# A minibinder against a MerR-family protein

The target was a protein of the MerR DNA-binding family from Gammaproteobacteria, possibly a single domain of it. Its site was largely helical, with hydrophobic side chains alongside charged ones and a loop bearing two aspartates.

Target sequence: MRIAELEQRTGVSRHTLRYYEKQGLLREVDRRGNNYRDYPEPAVARVAMVRQLKGLGFSLKEIREVLDALRDDRIDCAQGAALMAEKREAVERRMAELSEVRDLLAREQRKLEESAARSRGT

Starting binder, 67 residues: GLSEEEREREYERDSKEALALFKKAVRAGPEGKAALSAEERAVLKRLALENPVSYFFLQAQAKKEVQ

Co-folded model of the target and the binder:
Amino acid sequence: MRIAELEQRTGVSRHTLRYYEKQGLLREVDRRGNNYRDYPEPAVARVAMVRQLKGLGFSLKEIREVLDALRDDRIDCAQGAALMAEKREAVERRMAELSEVRDLLAREQRKLEESAARSRGT
Amino acid sequence: GLSEEEREREYERDSKEALALFKKAVRAGPEGKAALSAEERAVLKRLALENPVSYFFLQAQAKKEVQ
Repeated sequence: MRIAELEQRTGVSRHTLRYYEKQGLLREVDRRGNNYRDYPEPAVARVAMVRQLKGLGFSLKEIREVLDALRDDRIDCAQGAALMAEKREAVERRMAELSEVRDLLAREQRKLEESAARSRGT
Repeated sequence: GLSEEEREREYERDSKEALALFKKAVRAGPEGKAALSAEERAVLKRLALENPVSYFFLQAQAKKEVQ
């Protein structure tokens, strides 16, 4: 398929698809003959996987390493689960940090609101 | 709507089916997924759209288990 069809089927812009290609996340199948890029059917699922992993907090370098390991039969479901657990733990730590900030902001907001209410009463 | 237990059982069933289909494709040798029926290929195509991470990891798992 041409890049326009890949864009339509994945919802990923042509600019982003070319960037993924430059980062080694996609492989062109046919460049013979007329110098156009012809993407194979599996490219749809590969782009979808890149998008999902990016949304989960993986860097493009990390995604490339995962895709290479899958291609080379060096990784399985157990290792995939371990990668997800690492990202989940990082998110849980960040959520705890943000929860503390939220609580501090709520306390400071209440203090300033009370001060403003007393000033209006004068 | 489905309970969380029912969703988990459905996921496990669908994963078992997908793994079996990937193994069938691996055992077919050079034909690969072309050896699958149109309905069987549609199951894998739907998985690729709905859960691409599972799609790729189950495909890799099937290659490992057949070897």

All structures and outcomes here were computed, with nothing measured in an assay.

The binder initially engaged through helix 3. Its P52, V53 and F56 covered the target helix around M49, while F57, Q61 and K64 met the region around target D76 and C77. Each design modified the baseline, meaning the best sequence up to that point. Replacements always refer to the binder.

## Helix 3 and the facing surface

L49M+F57L+L58I had a strongly unfavorable predicted effect on binding. F57, on helix 3, had rested against target V66, L70, I75, D76, C77 and G80, whereas its neighbor L58 and helix 2's L49 only grazed the target. The variant could not be placed reliably. Losing the broad aromatic ring was the likeliest cause, though it was not tested alone.

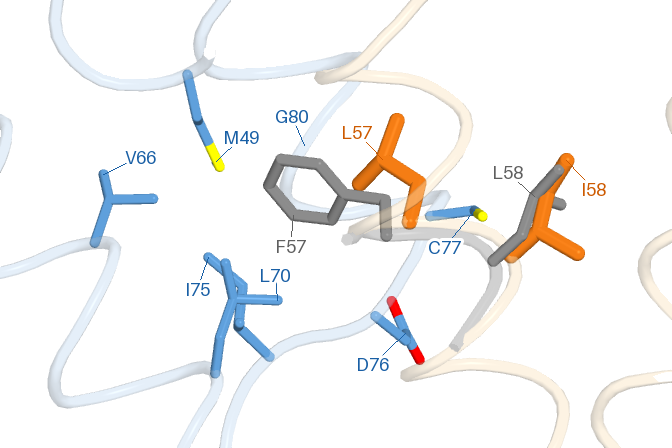
F57L and L58I on the baseline pose near target L70 and C77, with old side chains gray, new ones orange and target residues blue. Only one of the repeated predictions is pictured each time, with dashes for its possible hydrogen bonds; the text follows the consensus of the predictions, so the two can differ.

Swapping in V53I+K63R, both on helix 3, gave a much stronger predicted binder, which became the baseline. Isoleucine kept valine's contacts with target Q52 and L53, including a backbone hydrogen bond to Q52, and also reached M49 and M84. Where lysine had brushed target D73, arginine formed a salt bridge and hydrogen-bonded to the backbone of target L70, as its branched guanidinium group allows. Either replacement could have supplied the gain, which came despite K64 losing its packing against target D76.

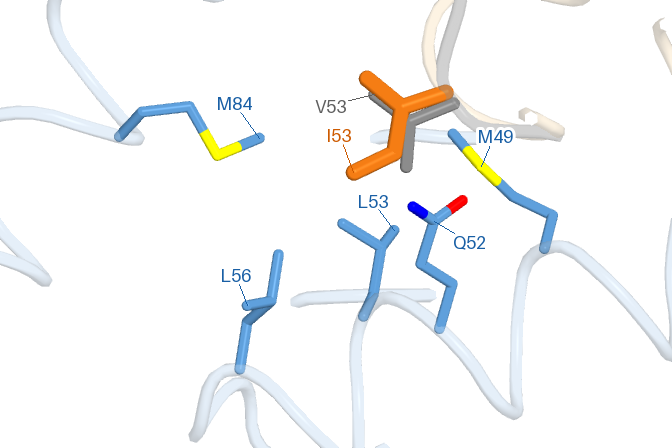
V53I among target M49, Q52, L53 and M84.

For I53T+F56Y+R63K, the computed outlook was sharply negative, and no dependable pose emerged. Threonine put a hydroxyl in a largely nonpolar setting, tyrosine added another to the ring that had covered target A45, R46 and M49, and lysine removed the guanidinium. Each may have contributed.

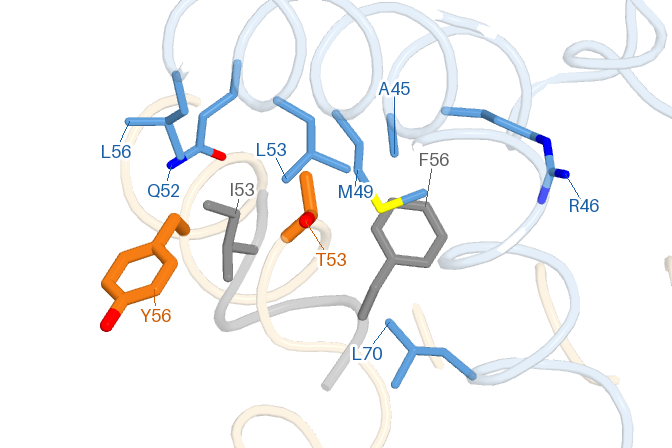
I53T and F56Y near target A45, M49 and L53.

With I53L+F57Y+R63S in place, the binder was expected to bind far worse, and its position was uncertain. Leucine moved the branch point beside target M49, tyrosine enlarged the ring facing target C77, and serine could not form a salt bridge with target D73. Their effects could not be separated.

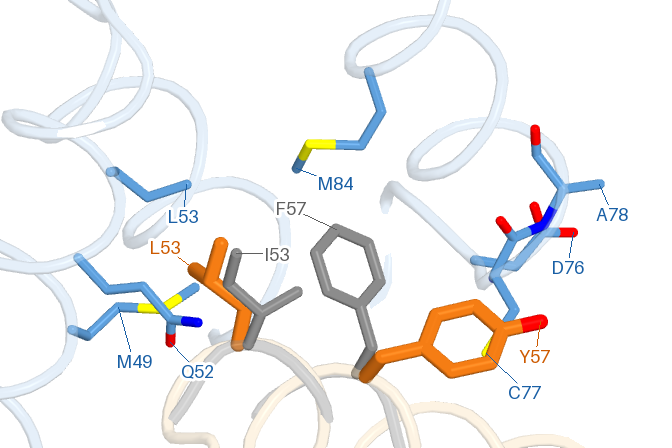
I53L and F57Y on the baseline pose near target M49, C77 and M84.

## The charged flanks and the center

Variant L19F+K45E+A60L showed a gain in predicted affinity and was carried forward. On helix 2, K45 had made no lasting contact, and in the starting design it lay near the like-charged target R9. Glutamate formed a salt bridge with R9 and leaned on target V44, although it approached the acidic target E41.

On helix 3, L60 settled against target D73 and I75, which alanine had hardly reached. Nearby, L49 gained target V44 and F56 gained target L70, while F57 lost target I75 and K64 its salt bridge to target D76. Position 19, on helix 1, stayed out of contact, so charge pairing and fuller packing were the plausible explanations.

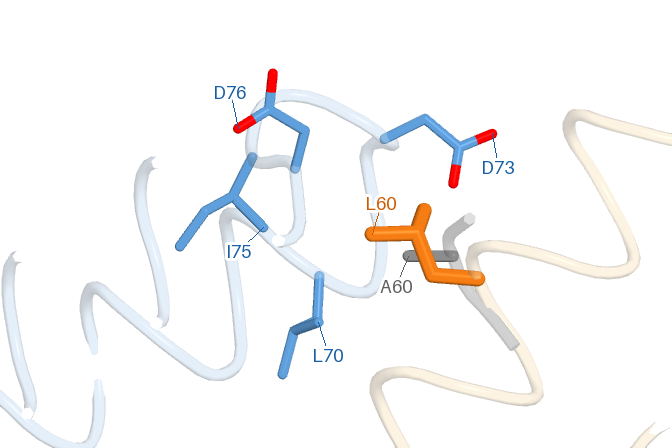
A60L beside target L70, D73, I75 and D76.

I53M+F57N+Q61M greatly weakened modelled affinity. M53 retained target M49 and L53 but lost Q52 and M84, and the small, polar N57 only skimmed the surface. M61 touched target C77 as glutamine had. R63 also lost both polar bonds, and new contacts from L60 and K64 to target C77 apparently could not compensate.

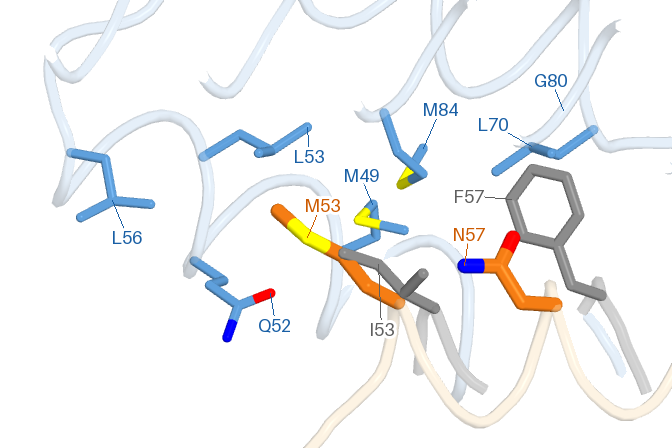
I53M and F57N near target M49, L53, L70 and M84.

The predicted effect of E4P+Y55F was about neutral, and the baseline was retained. Position 4, on helix 1, had no persistent contact in either form. On helix 3, both rings at position 55 lay against target A45, suggesting that the tyrosine hydroxyl was dispensable.

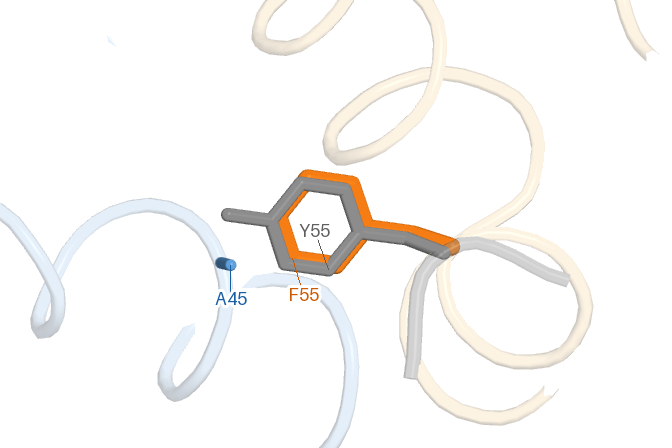
Y55F beside target A45.

Introducing L49V+I53F+R63L left a far weaker predicted binder with no trustworthy pose. Valine shortened the side chain that met target V44, phenylalanine may have crowded the space between target M49 and M84, and leucine could make neither of arginine's polar bonds.

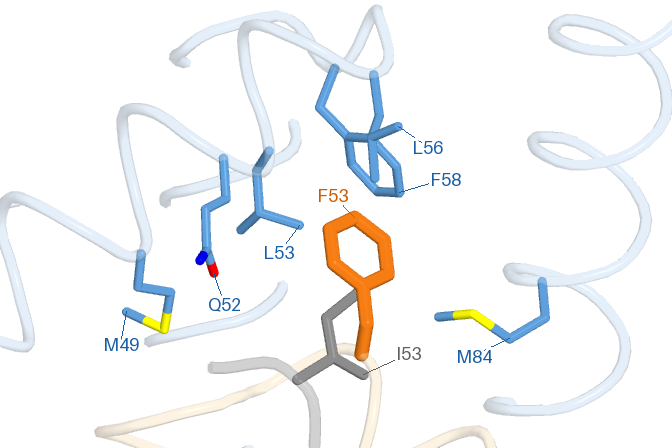
I53F among target M49, L53, F58 and M84.

The binding outlook for K33R+F56N was computed to be much poorer. Loop residue K33 had only brushed target P42, and arginine found no stable partner. N56 kept target M49 and L70 but gave up the ring's contacts with A45, R46 and L67. That lost coverage probably mattered more than the loop replacement.

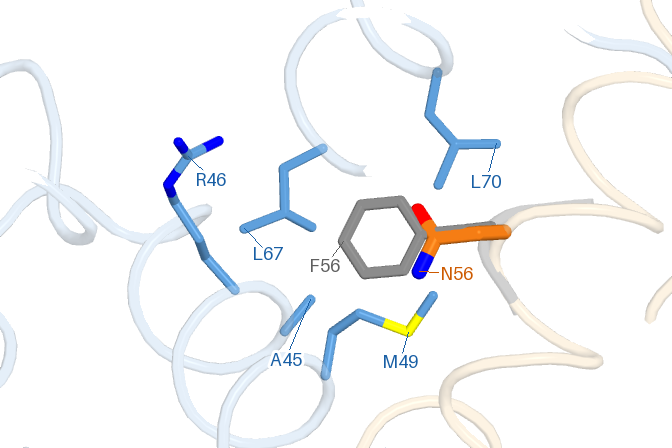
F56N near target A45, R46, M49, L67 and L70.

Carrying Y55Q+F56M+Q61R, the binder was expected to bind much less well, and its placement was unresolved. Flexible chains replaced both rings over target A45, and a charge appeared at the position facing target C77. The result hinted that hydrophobicity alone was insufficient at position 56, without isolating that effect.

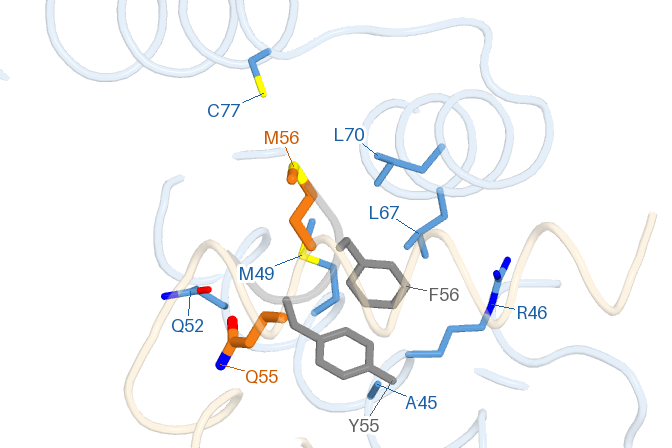
F56M and Y55Q on the baseline pose near target A45, M49 and L70.

## The binder's loop and contact helices

Variant E31K+K33L+E50K gained predicted affinity and became the baseline. Loop position 31 remained out of contact, L33 lost lysine's faint touch on target P42, and K50, on helix 2, just reached target Q52. These contacts did not explain the gain. The binder's net charge shifted in the positive direction, but whether that helped was unknown.

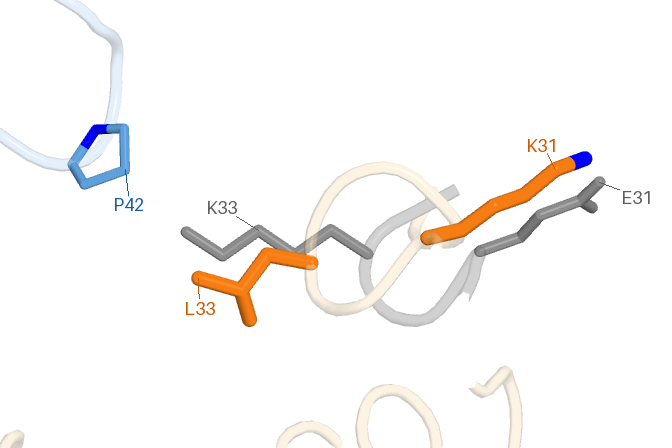
K33L and E31K with target P42.

F56V+L60I+K64M severely reduced computed affinity, leaving no reliable pose. Valine lacked the ring's reach from target A45 to L70, and isoleucine reshaped the side chain facing target D73 and I75. Both are β-branched and may have strained helix 3. K64 had by then been only marginally in contact.

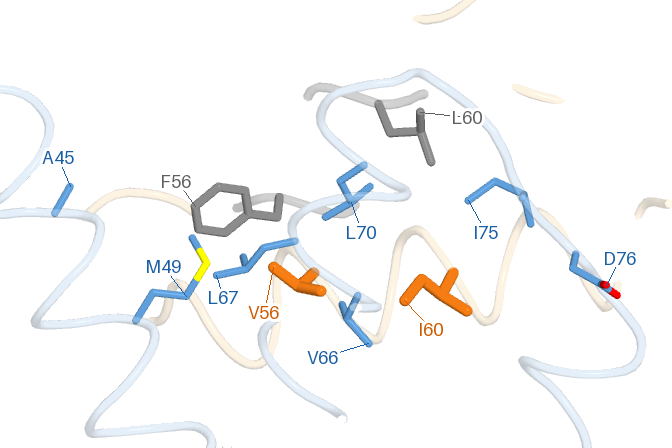
F56V and L60I near target M49, L70 and I75.

E45D+L49H+K64N was predicted to be highly unfavorable, and the complex was poorly defined. Aspartate kept the charge but may have been too short to pair with target R9, while histidine brought polarity to the position facing target V44. K64 had little contact to lose, which pointed tentatively to helix 2.

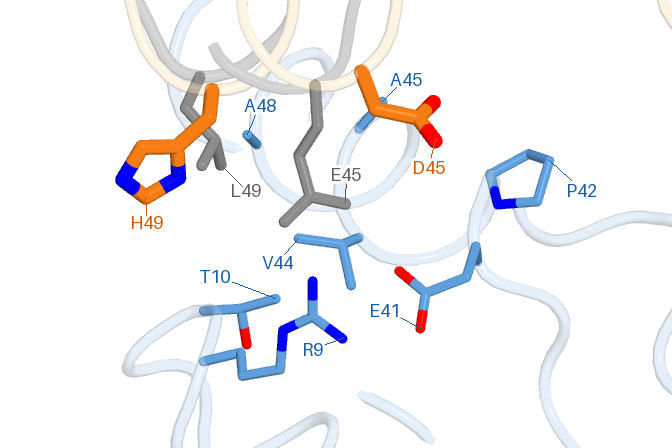
E45D and L49H near target R9, E41 and V44.

Substituting F56A+F57E made a much weaker modelled binder that could not be positioned with confidence. Both rings that had met target L70 were gone. Alanine presumably left a gap, and glutamate would have carried a negative charge toward target D76.

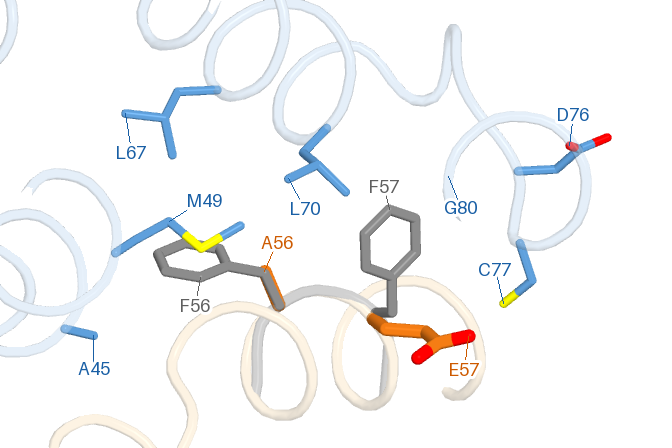
F57E and F56A on the baseline pose near target M49, L70 and D76.

For A48L+L49I, on helix 2, the predicted outlook was strongly negative. L48 extended alanine's contact with target A45 to V44 and A48, but both I49 and E45 came away from target V44. Elsewhere, L60 gained target L70 and K64 hydrogen-bonded to the backbone of target I75. Extra bulk may have shifted the binder, though the contacts did not clearly explain so large a loss.

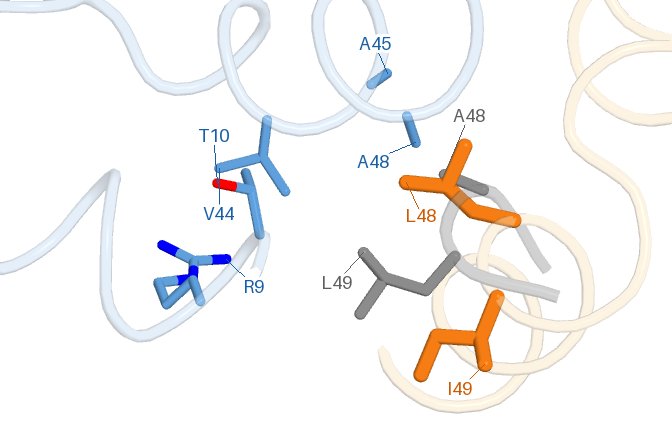
A48L and L49I near target V44, A45 and A48.

With E45L+P52T+F57V, expected binding was far worse and no pose was convincing. Leucine removed the charge paired with target R9, and threonine replaced the rigid proline on helix 3 that had fitted against target A48, M49 and Q52. Valine offered target L70 and C77 much less surface than phenylalanine. Any of these could have been costly.

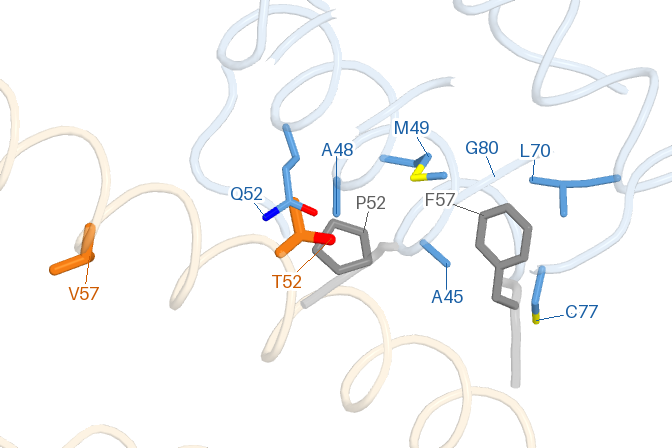
F57V and P52T on the baseline pose near target M49, Q52, L70 and C77.

Variant Y55F+F57D suffered a large loss in predicted affinity and had no credible pose. Because Y55F had appeared harmless earlier, F57D was the probable cause. A short carboxylate would have suited neither the hydrophobic target L70 nor the acidic target D76.

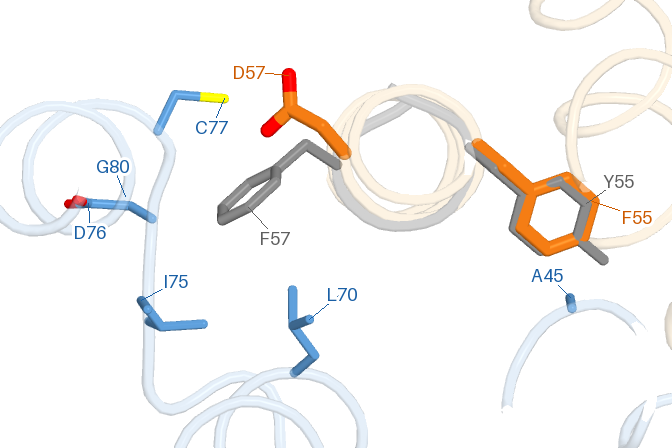
F57D and Y55F on the baseline pose near target A45, L70 and D76.

I53V+L60A+R63K, which restored three starting residues, weakened predicted affinity. V53 kept target M49, M84 and the hydrogen bond to Q52 but lost target L53. A60 no longer rested on target D73 and I75, and K63 made neither of arginine's polar bonds. F57 regained target I75 while Q61 left target C77. The binder still docked, apparently with a thinner interface.

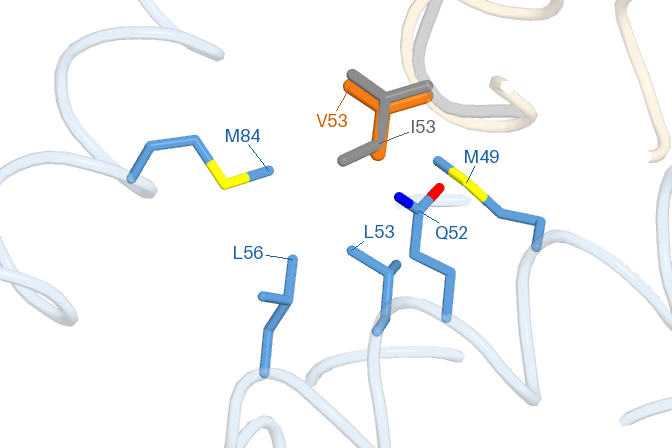
I53V among target M49, Q52, L53 and M84.

## The whole interface

The best design combined V53I+K63R, L19F+K45E+A60L and E31K+K33L+E50K. It had a confidently modelled interface and was predicted to bind far better than the start.

Final sequence: GLSEEEREREYERDSKEAFALFKKAVRAGPKGLAALSAEERAVLERLALKNPISYFFLQLQARKEVQ

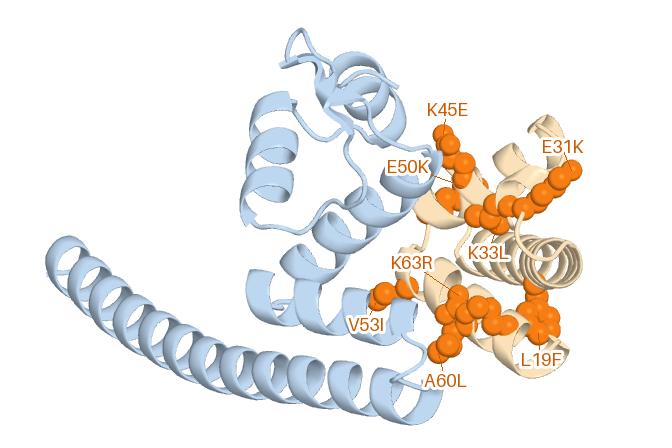
The final complex, with the target pale blue, the binder pale orange and side chains that differ from the start as orange spheres.

The predictions favored a hydrophobic face on binder helix 3, centered on phenylalanines at 56 and 57 that spanned the target from A45 and M49 to L70 and C77. Around them, the preferred design had proline at 52, isoleucine at 53 and leucine at 60, and either tyrosine or phenylalanine served at 55. Complementary charges flanked this face, with glutamate at 45 for target R9 and arginine at 63 for target D73. On helix 2, alanine at 48 and leucine at 49 suited target A45 and V44.

The predictions disfavored every design that replaced either central phenylalanine, whether with an aliphatic, polar or acidic residue or even tyrosine. They also disfavored those that reshaped position 53 or the pair at 48 and 49, or exchanged E45 or R63, even for the same charge. Because the replacements came in groups, each single-position preference remained an inference.